The surface this nanobody covers on its target, a Bacteroidota VapC family toxin from a type II toxin-antitoxin system, spans strands, helices and loops, and mixes hydrophobic side chains with charged ones. Every structure and binding outcome here is a computational prediction, with no experimental measurement behind it.

Target sequence: MSGNKLLVDTNILIYFLKGESTVVEFLKDKEIFISFITELELLVFPTNNISEETLIKSLIANCRIIQYNEEIKKLTIEIRRNTKVKLPDSIVAATSIFLSIPLVSADKGFSRLKLGNTLIMDLG

Starting nanobody: QVQLQESGGGLVQAGGSLRLSCAGSGRTDSLLNMAWFRQAPGKEREFVSSIFVDDGNTVYRDSVKGRFTIARDNAANAVYLQMNSLKPEDTAVYYCAAVDEETIERYWGQGTQVTVSS

In silico complex, binder last:
Amino acid sequence: MSGNKLLVDTNILIYFLKGESTVVEFLKDKEIFISFITELELLVFPTNNISEETLIKSLIANCRIIQYNEEIKKLTIEIRRNTKVKLPDSIVAATSIFLSIPLVSADKGFSRLKLGNTLIMDLG
Amino acid sequence: QVQLQESGGGLVQAGGSLRLSCAGSGRTDSLLNMAWFRQAPGKEREFVSSIFVDDGNTVYRDSVKGRFTIARDNAANAVYLQMNSLKPEDTAVYYCAAVDEETIERYWGQGTQVTVSS
Repeated sequence: MSGNKLLVDTNILIYFLKGESTVVEFLKDKEIFISFITELELLVFPTNNISEETLIKSLIANCRIIQYNEEIKKLTIEIRRNTKVKLPDSIVAATSIFLSIPLVSADKGFSRLKLGNTLIMDLG
Repeated sequence: QVQLQESGGGLVQAGGSLRLSCAGSGRTDSLLNMAWFRQAPGKEREFVSSIFVDDGNTVYRDSVKGRFTIARDNAANAVYLQMNSLKPEDTAVYYCAAVDEETIERYWGQGTQVTVSS
């Protein structure tokens, strides 16, 4: 198991941006990977000013962004056809499988996918 | 631009052992991981095991845990799969693979046949 590499979904990163202490401490000193879907979701996230926009862009710049490829596409299709997981989440789960990196999420729905290393955070 | 060459496959009786080798060449200085996959006749290619280049951490498919061991020789740019307690259901073509850390593309070897007879 890669102890320092994590794939993180959008909700976890929003908690991070809001300063939620459990998330901030957990992600400390980790190499953070995100799906291109997560990058898009962060970039369209509503902001009130240039400071917030700059913070989101800075966060993205500290992540490794994983683009679409044919293997991720195949895995996404399999997950979407065999579960009720929505398409964006299927892409995130497929990316975790492709890289063999734990998926960190607050969505308990991911635990049903047998990813082996899904880390579900209980954030209230 | 990564080239992978497998060796060590063959015919073995159930309960026996084989050691697969995979030599990497080309642009091997930016790999994220190296891995073994396998494909049985009529089945989809499936993950077997991987090892991360930077920290040596390993991942195994549940069905091979405790029986297979992946290891990497950094100096030789090689990865090995020690397969013990082999079962007929392990019969497959075994593929070496590597993921480039910068492009996040997977490169494949040509495969080596492993046949486990009962």

Residues are numbered sequentially along each chain, not by an antibody scheme. All mutations are in the nanobody, and the starting design is the first baseline.

Variant 1 makes Arg106→Tyr in CDR3. The arginine forms a salt bridge with target Glu71, lies against target Phe98 and hydrogen-bonds to its backbone. The variant is predicted to bind worse, and no reliable bound arrangement emerges. Tyrosine probably cannot make up for the lost charge pair.

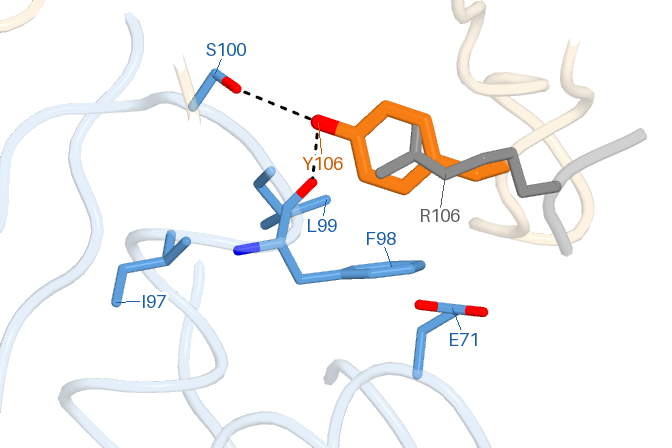
Arg106→Tyr near target Glu71 and Phe98, with the old side chain gray, the new one orange and target residues blue. These views use one predicted model apiece and draw its polar contacts as dashes; only those that persist from model to model count as bonds in the text.

Variant 2 combines Asn33→Gln in CDR1 with Ile104→His in CDR3. Asn33 only grazes target Leu99, while Ile104 rests on target Ile66 and Phe98. By the score the pair is far superior, and it becomes the baseline. Gln33 hydrogen-bonds to the backbone of target Leu99, and His104 keeps the old packing while adding hydrogen bonds with target Gln67 and Asn69. The nanobody also shifts, bringing its Phe47 onto target Ser100 and its Asp55 into a salt bridge with target Lys5. The new polar contacts plausibly help, but neither mutation can be credited alone.

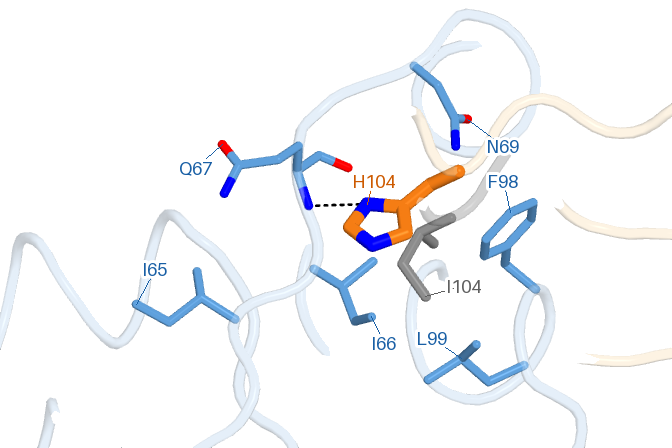
Ile104→His beside target Ile66, Gln67, Asn69 and Phe98.

Variant 3 carries Leu32→Phe, Asp54→Ser and His104→Ile. Leu32 in CDR1 brushes target Arg64 and Leu99, Asp54 in CDR2 pairs with target Lys5, and His104 makes the hydrogen bonds just described. Predicted binding is far worse. Phe32 gains packing against target Lys5, Phe33 and Leu99, but Ser54 offers the lysine only a hydrogen bond, and Ile104 loses the histidine's polar contacts. Added hydrophobic contact apparently does not repay these losses.

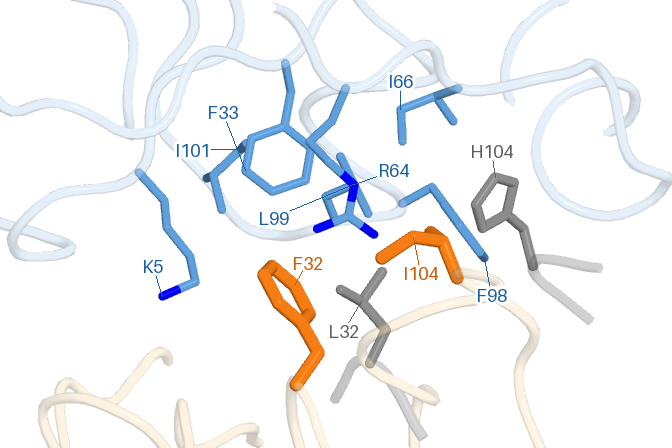
His104→Ile and Leu32→Phe among target Lys5, Phe33, Ile66, Phe98 and Leu99.

Variant 4 pairs Phe52→His in CDR2 with Glu101→Asp in CDR3. Phe52 sits against target Lys5 and Ile101, and Glu101 forms a salt bridge with target Arg64. The result is far inferior by the score, with no dependable model of the complex. A more polar ring may suit this site poorly, though the shorter acid could also contribute.

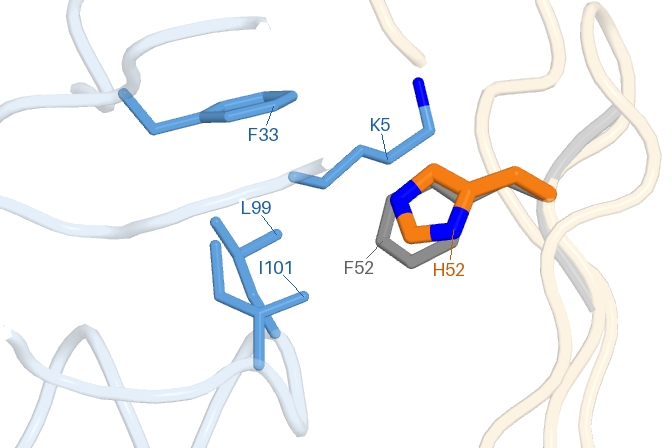
Phe52→His, overlaid on the baseline pose, near target Lys5, Phe33, Leu99 and Ile101.

Variant 5 makes only Leu32→Ser, at a side chain in light contact with target Arg64 and Leu99. It is predicted to bind far worse, and its placement on the target is uncertain. Such faint contacts do not explain the loss; leucine may help shape CDR1.

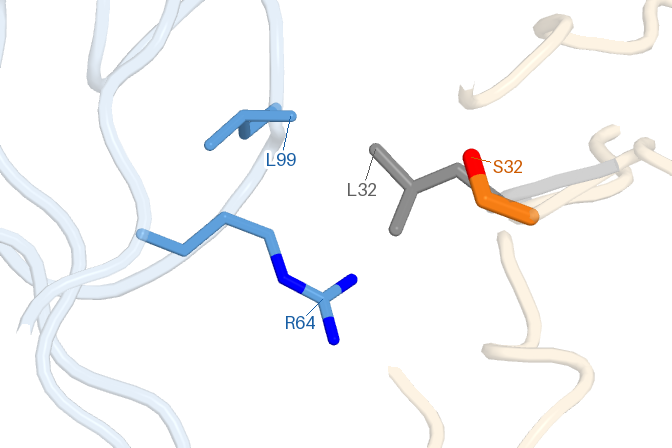
Leu32→Ser, overlaid on the baseline pose, with target Arg64 and Leu99.

Variant 6, Phe52→Leu, replaces the ring that lies against target Lys5 and Ile101. The score rates it far inferior, and the complex cannot be modelled with confidence. Since leucine is also hydrophobic, the ring's size or flat shape probably matters.

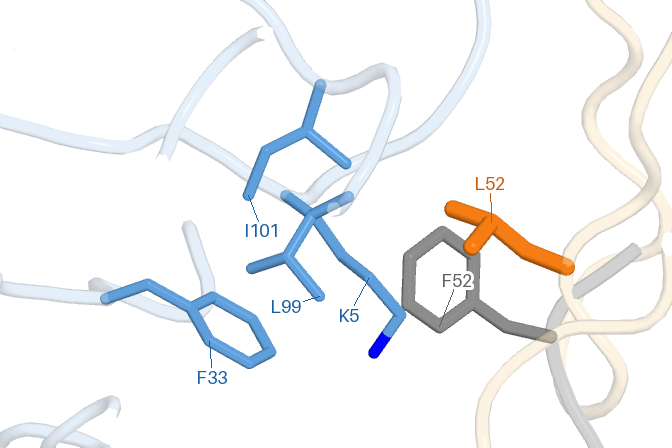
Phe52→Leu with target Lys5, Phe33, Leu99 and Ile101.

Variant 7 brings together Asp29→Phe, Phe52→Trp and Glu101→Asp. Asp29 in CDR1 has no lasting target contact, Phe52 meets target Lys5 and Ile101, and Glu101 pairs with target Arg64. Predicted binding is essentially unchanged, so variant 2 remains the baseline. Trp52 additionally reaches target Phe33 and Leu99, Asp101 keeps the salt bridge, and Phe29 finds no steady partner, while binder Val59 loses target Ser100. A large aromatic seems tolerated at position 52, and the tolerance of Asp101 here points toward histidine as the problem in variant 4.

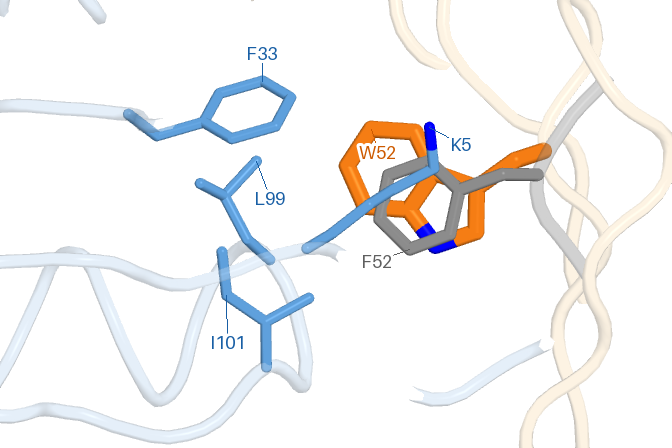
Phe52→Trp with target Lys5, Phe33, Leu99 and Ile101.

Variant 8 introduces Asp55→Gln and Asn57→Gln in CDR2, along with His104→Trp. Asp55 pairs with target Lys5, Asn57 touches that lysine and the backbone of target Met1, and His104 lies on target Ile66, Gln67 and Phe98. This variant is predicted to bind better and becomes the baseline. Trp104 spreads over target Phe33, Ile65, Ile66 and Gln67, hydrogen-bonds to the Ile65 backbone and retains the bond to target Asn69. Gln57 bonds to the backbone of target Asn4, while Gln55 gives up the salt bridge. Binder Leu32 and Phe52 both settle onto target Leu99. The indole, offering a broad surface and a hydrogen-bond donor, is a likely contributor, though it is not tested alone.

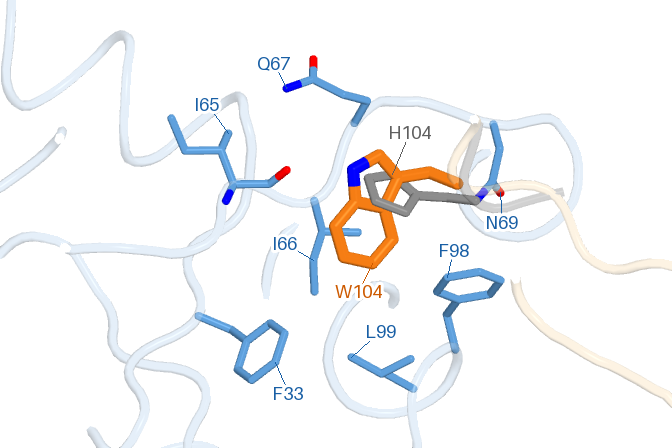
His104→Trp beside target Phe33, Ile65, Ile66, Gln67 and Asn69.

Variant 9 makes Val99→Phe and Trp104→Val in CDR3. Val99 touches target Phe98, and Trp104 covers the target strand around Ile66. By the score it is far inferior. Phe99 contacts target Phe98 and Leu99, but Val104 retains only target Gln67 and Asn69. Uncovering the strand probably hurts, and bulk at binder position 99 may add to the cost.

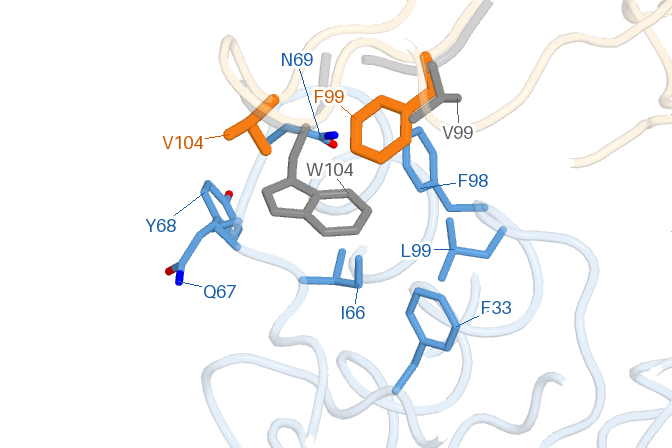
Trp104→Val and Val99→Phe among target Phe33, Ile66, Gln67, Phe98 and Leu99.

Variant 10 carries Asp54→Val, Glu101→Thr and Arg106→Gln. The original residues form salt bridges with target Lys5, Arg64 and Glu71, respectively. Binding is predicted to be far worse, and no trustworthy pose results. Removing complementary charges across the site is the likely cause, although their separate shares are unknown.

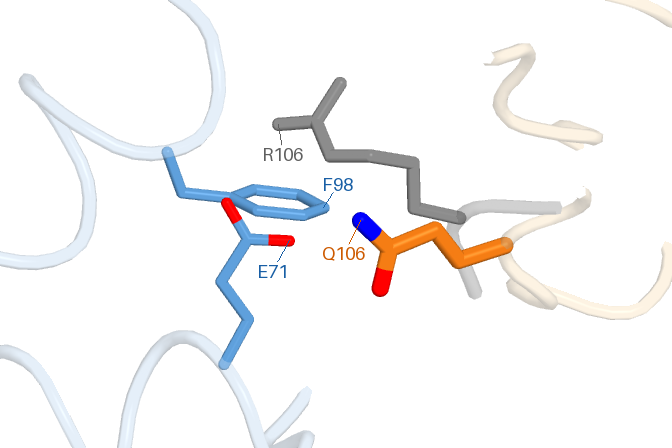
Arg106→Gln, overlaid on the baseline pose, with target Glu71 and Phe98.

Variant 11 is the reversion Gln55→Asp, at a glutamine that just skims target Asn4. It is superior by the score and becomes the baseline. Asp55 regains its salt bridge with target Lys5, an attraction that apparently outweighs the nearby like charge of target Glu31. This suggests that variant 8 advanced despite its mutation at position 55.

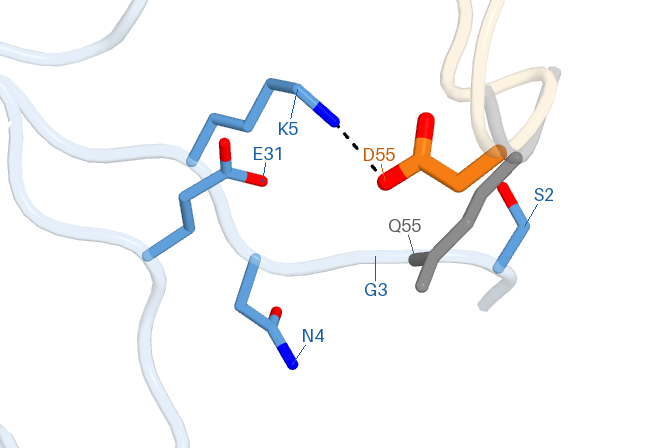
Gln55→Asp near target Asn4, Lys5 and Glu31.

Variant 12 makes Val99→Ala, where the valine now lies against target Phe98 and Leu99. The prediction is for far worse binding. Alanine scarcely reaches target Phe98, and binder Phe52 loses target Leu99. Valine's branched side chain probably fills space that supports the neighboring hydrophobic contacts.

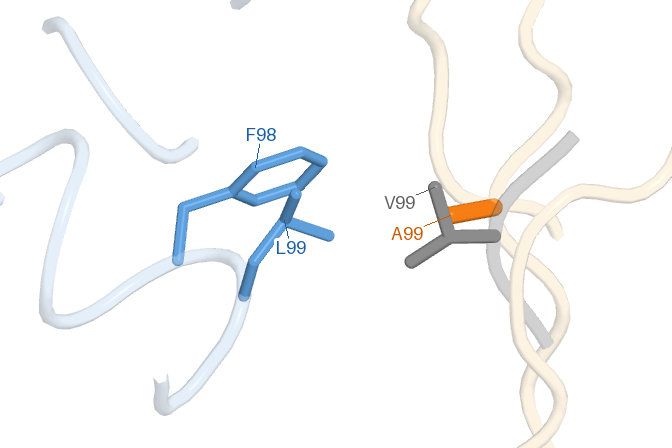
Val99→Ala beside target Phe98 and Leu99.

Variant 13 applies Arg106→Tyr to the current baseline, in which the arginine still engages target Glu71 and Phe98. It is far inferior by the score. As in variant 1, the pose is unresolved, consistent with a need for arginine's positive charge and hydrogen bonding.

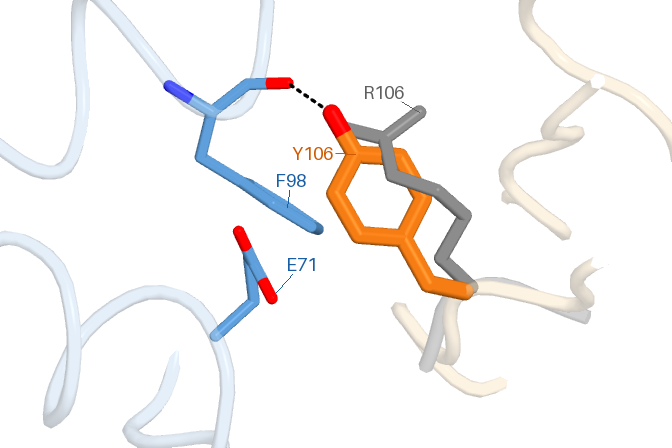
Arg106→Tyr with target Glu71 and Phe98.

Variant 14 combines Gln33→Met, Asp55→Thr and Val59→Gly. Gln33 bonds to the backbone of target Leu99, Asp55 pairs with target Lys5, and Val59 in CDR2 rests on target Ser100. The variant is predicted to bind far worse and cannot be placed reliably. Each mutation removes the group responsible for a contact, so any of them could contribute.

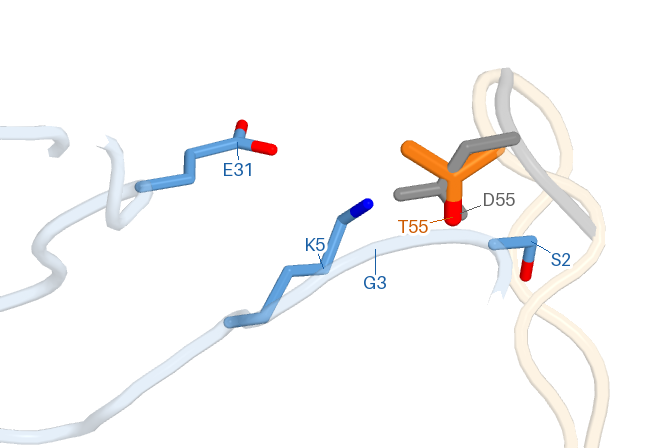
Asp55→Thr, overlaid on the baseline pose, near target Lys5 and Glu31.

Variant 15 makes Asp54→Ser, Asp55→Glu and Gln57→Glu. Both aspartates pair with target Lys5, and Gln57 hydrogen-bonds to the target backbone at Asn4 and Lys5. Predicted binding is worse. Both glutamates form salt bridges with the lysine, and Glu55 also bonds to target Asn4, but Ser54 makes little contact and position 57 loses its backbone bonds. The placement of the acids seems to matter, since the net charge is unchanged.

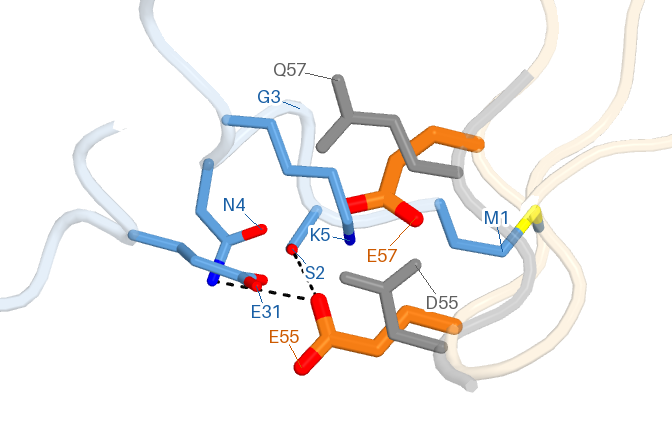
Gln57→Glu and Asp55→Glu near target Asn4, Lys5 and Glu31.

Variant 16 pairs Val59→Ile with Trp104→Phe. Val59 contacts target Ser100, and Trp104 spans target Phe33 and Ile65 through Gln67. The score rates the pair inferior. Ile59 keeps its contact, whereas Phe104 lies on target Ile66 and Phe98 without the tryptophan's hydrogen bonds, and binder Phe52 loses target Leu99. The smaller ring, which has no donor, is the likelier cause.

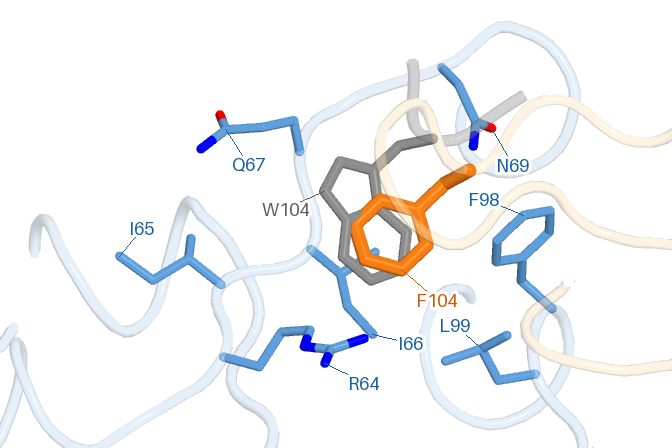
Trp104→Phe beside target Ile65, Ile66, Gln67 and Phe98.

The best design overall is variant 11, which carries Asn33→Gln, Asn57→Gln and Ile104→Trp relative to the start. It is predicted to bind far better than the starting nanobody, and its interface is modelled with confidence.

Final nanobody: QVQLQESGGGLVQAGGSLRLSCAGSGRTDSLLQMAWFRQAPGKEREFVSSIFVDDGQTVYRDSVKGRFTIARDNAANAVYLQMNSLKPEDTAVYYCAAVDEETWERYWGQGTQVTVSS

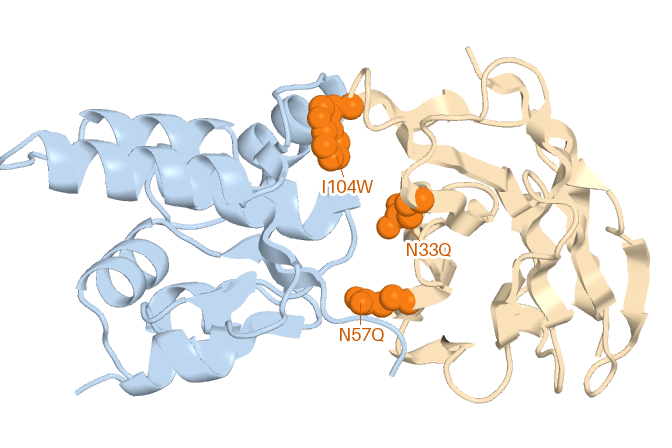
The final complex, with the target pale blue, the nanobody pale orange and side chains that differ from the start as orange spheres.

Against this target, the predictions favor hydrophobic packing combined with hydrogen bonds to the target backbone. Binder position 104 does best with tryptophan along the strand around target Ile65 and Ile66. Position 52 suits phenylalanine, and perhaps tryptophan, while binder Val99 and Leu32 fit against the patch around target Leu99. Glutamines at binder positions 33 and 57 reach the target backbone, although neither is tested alone.

Around that core, the predictions favor matched charges: binder Arg106 against target Glu71, Asp54 and Asp55 against target Lys5, and an acid at binder position 101 against target Arg64. Single mutations support Arg106 and Asp55 most directly. The changes to avoid are shrinking the hydrophobic side chains at binder positions 32, 52, 99 and 104, and replacing the salt-bridging residues with neutral ones.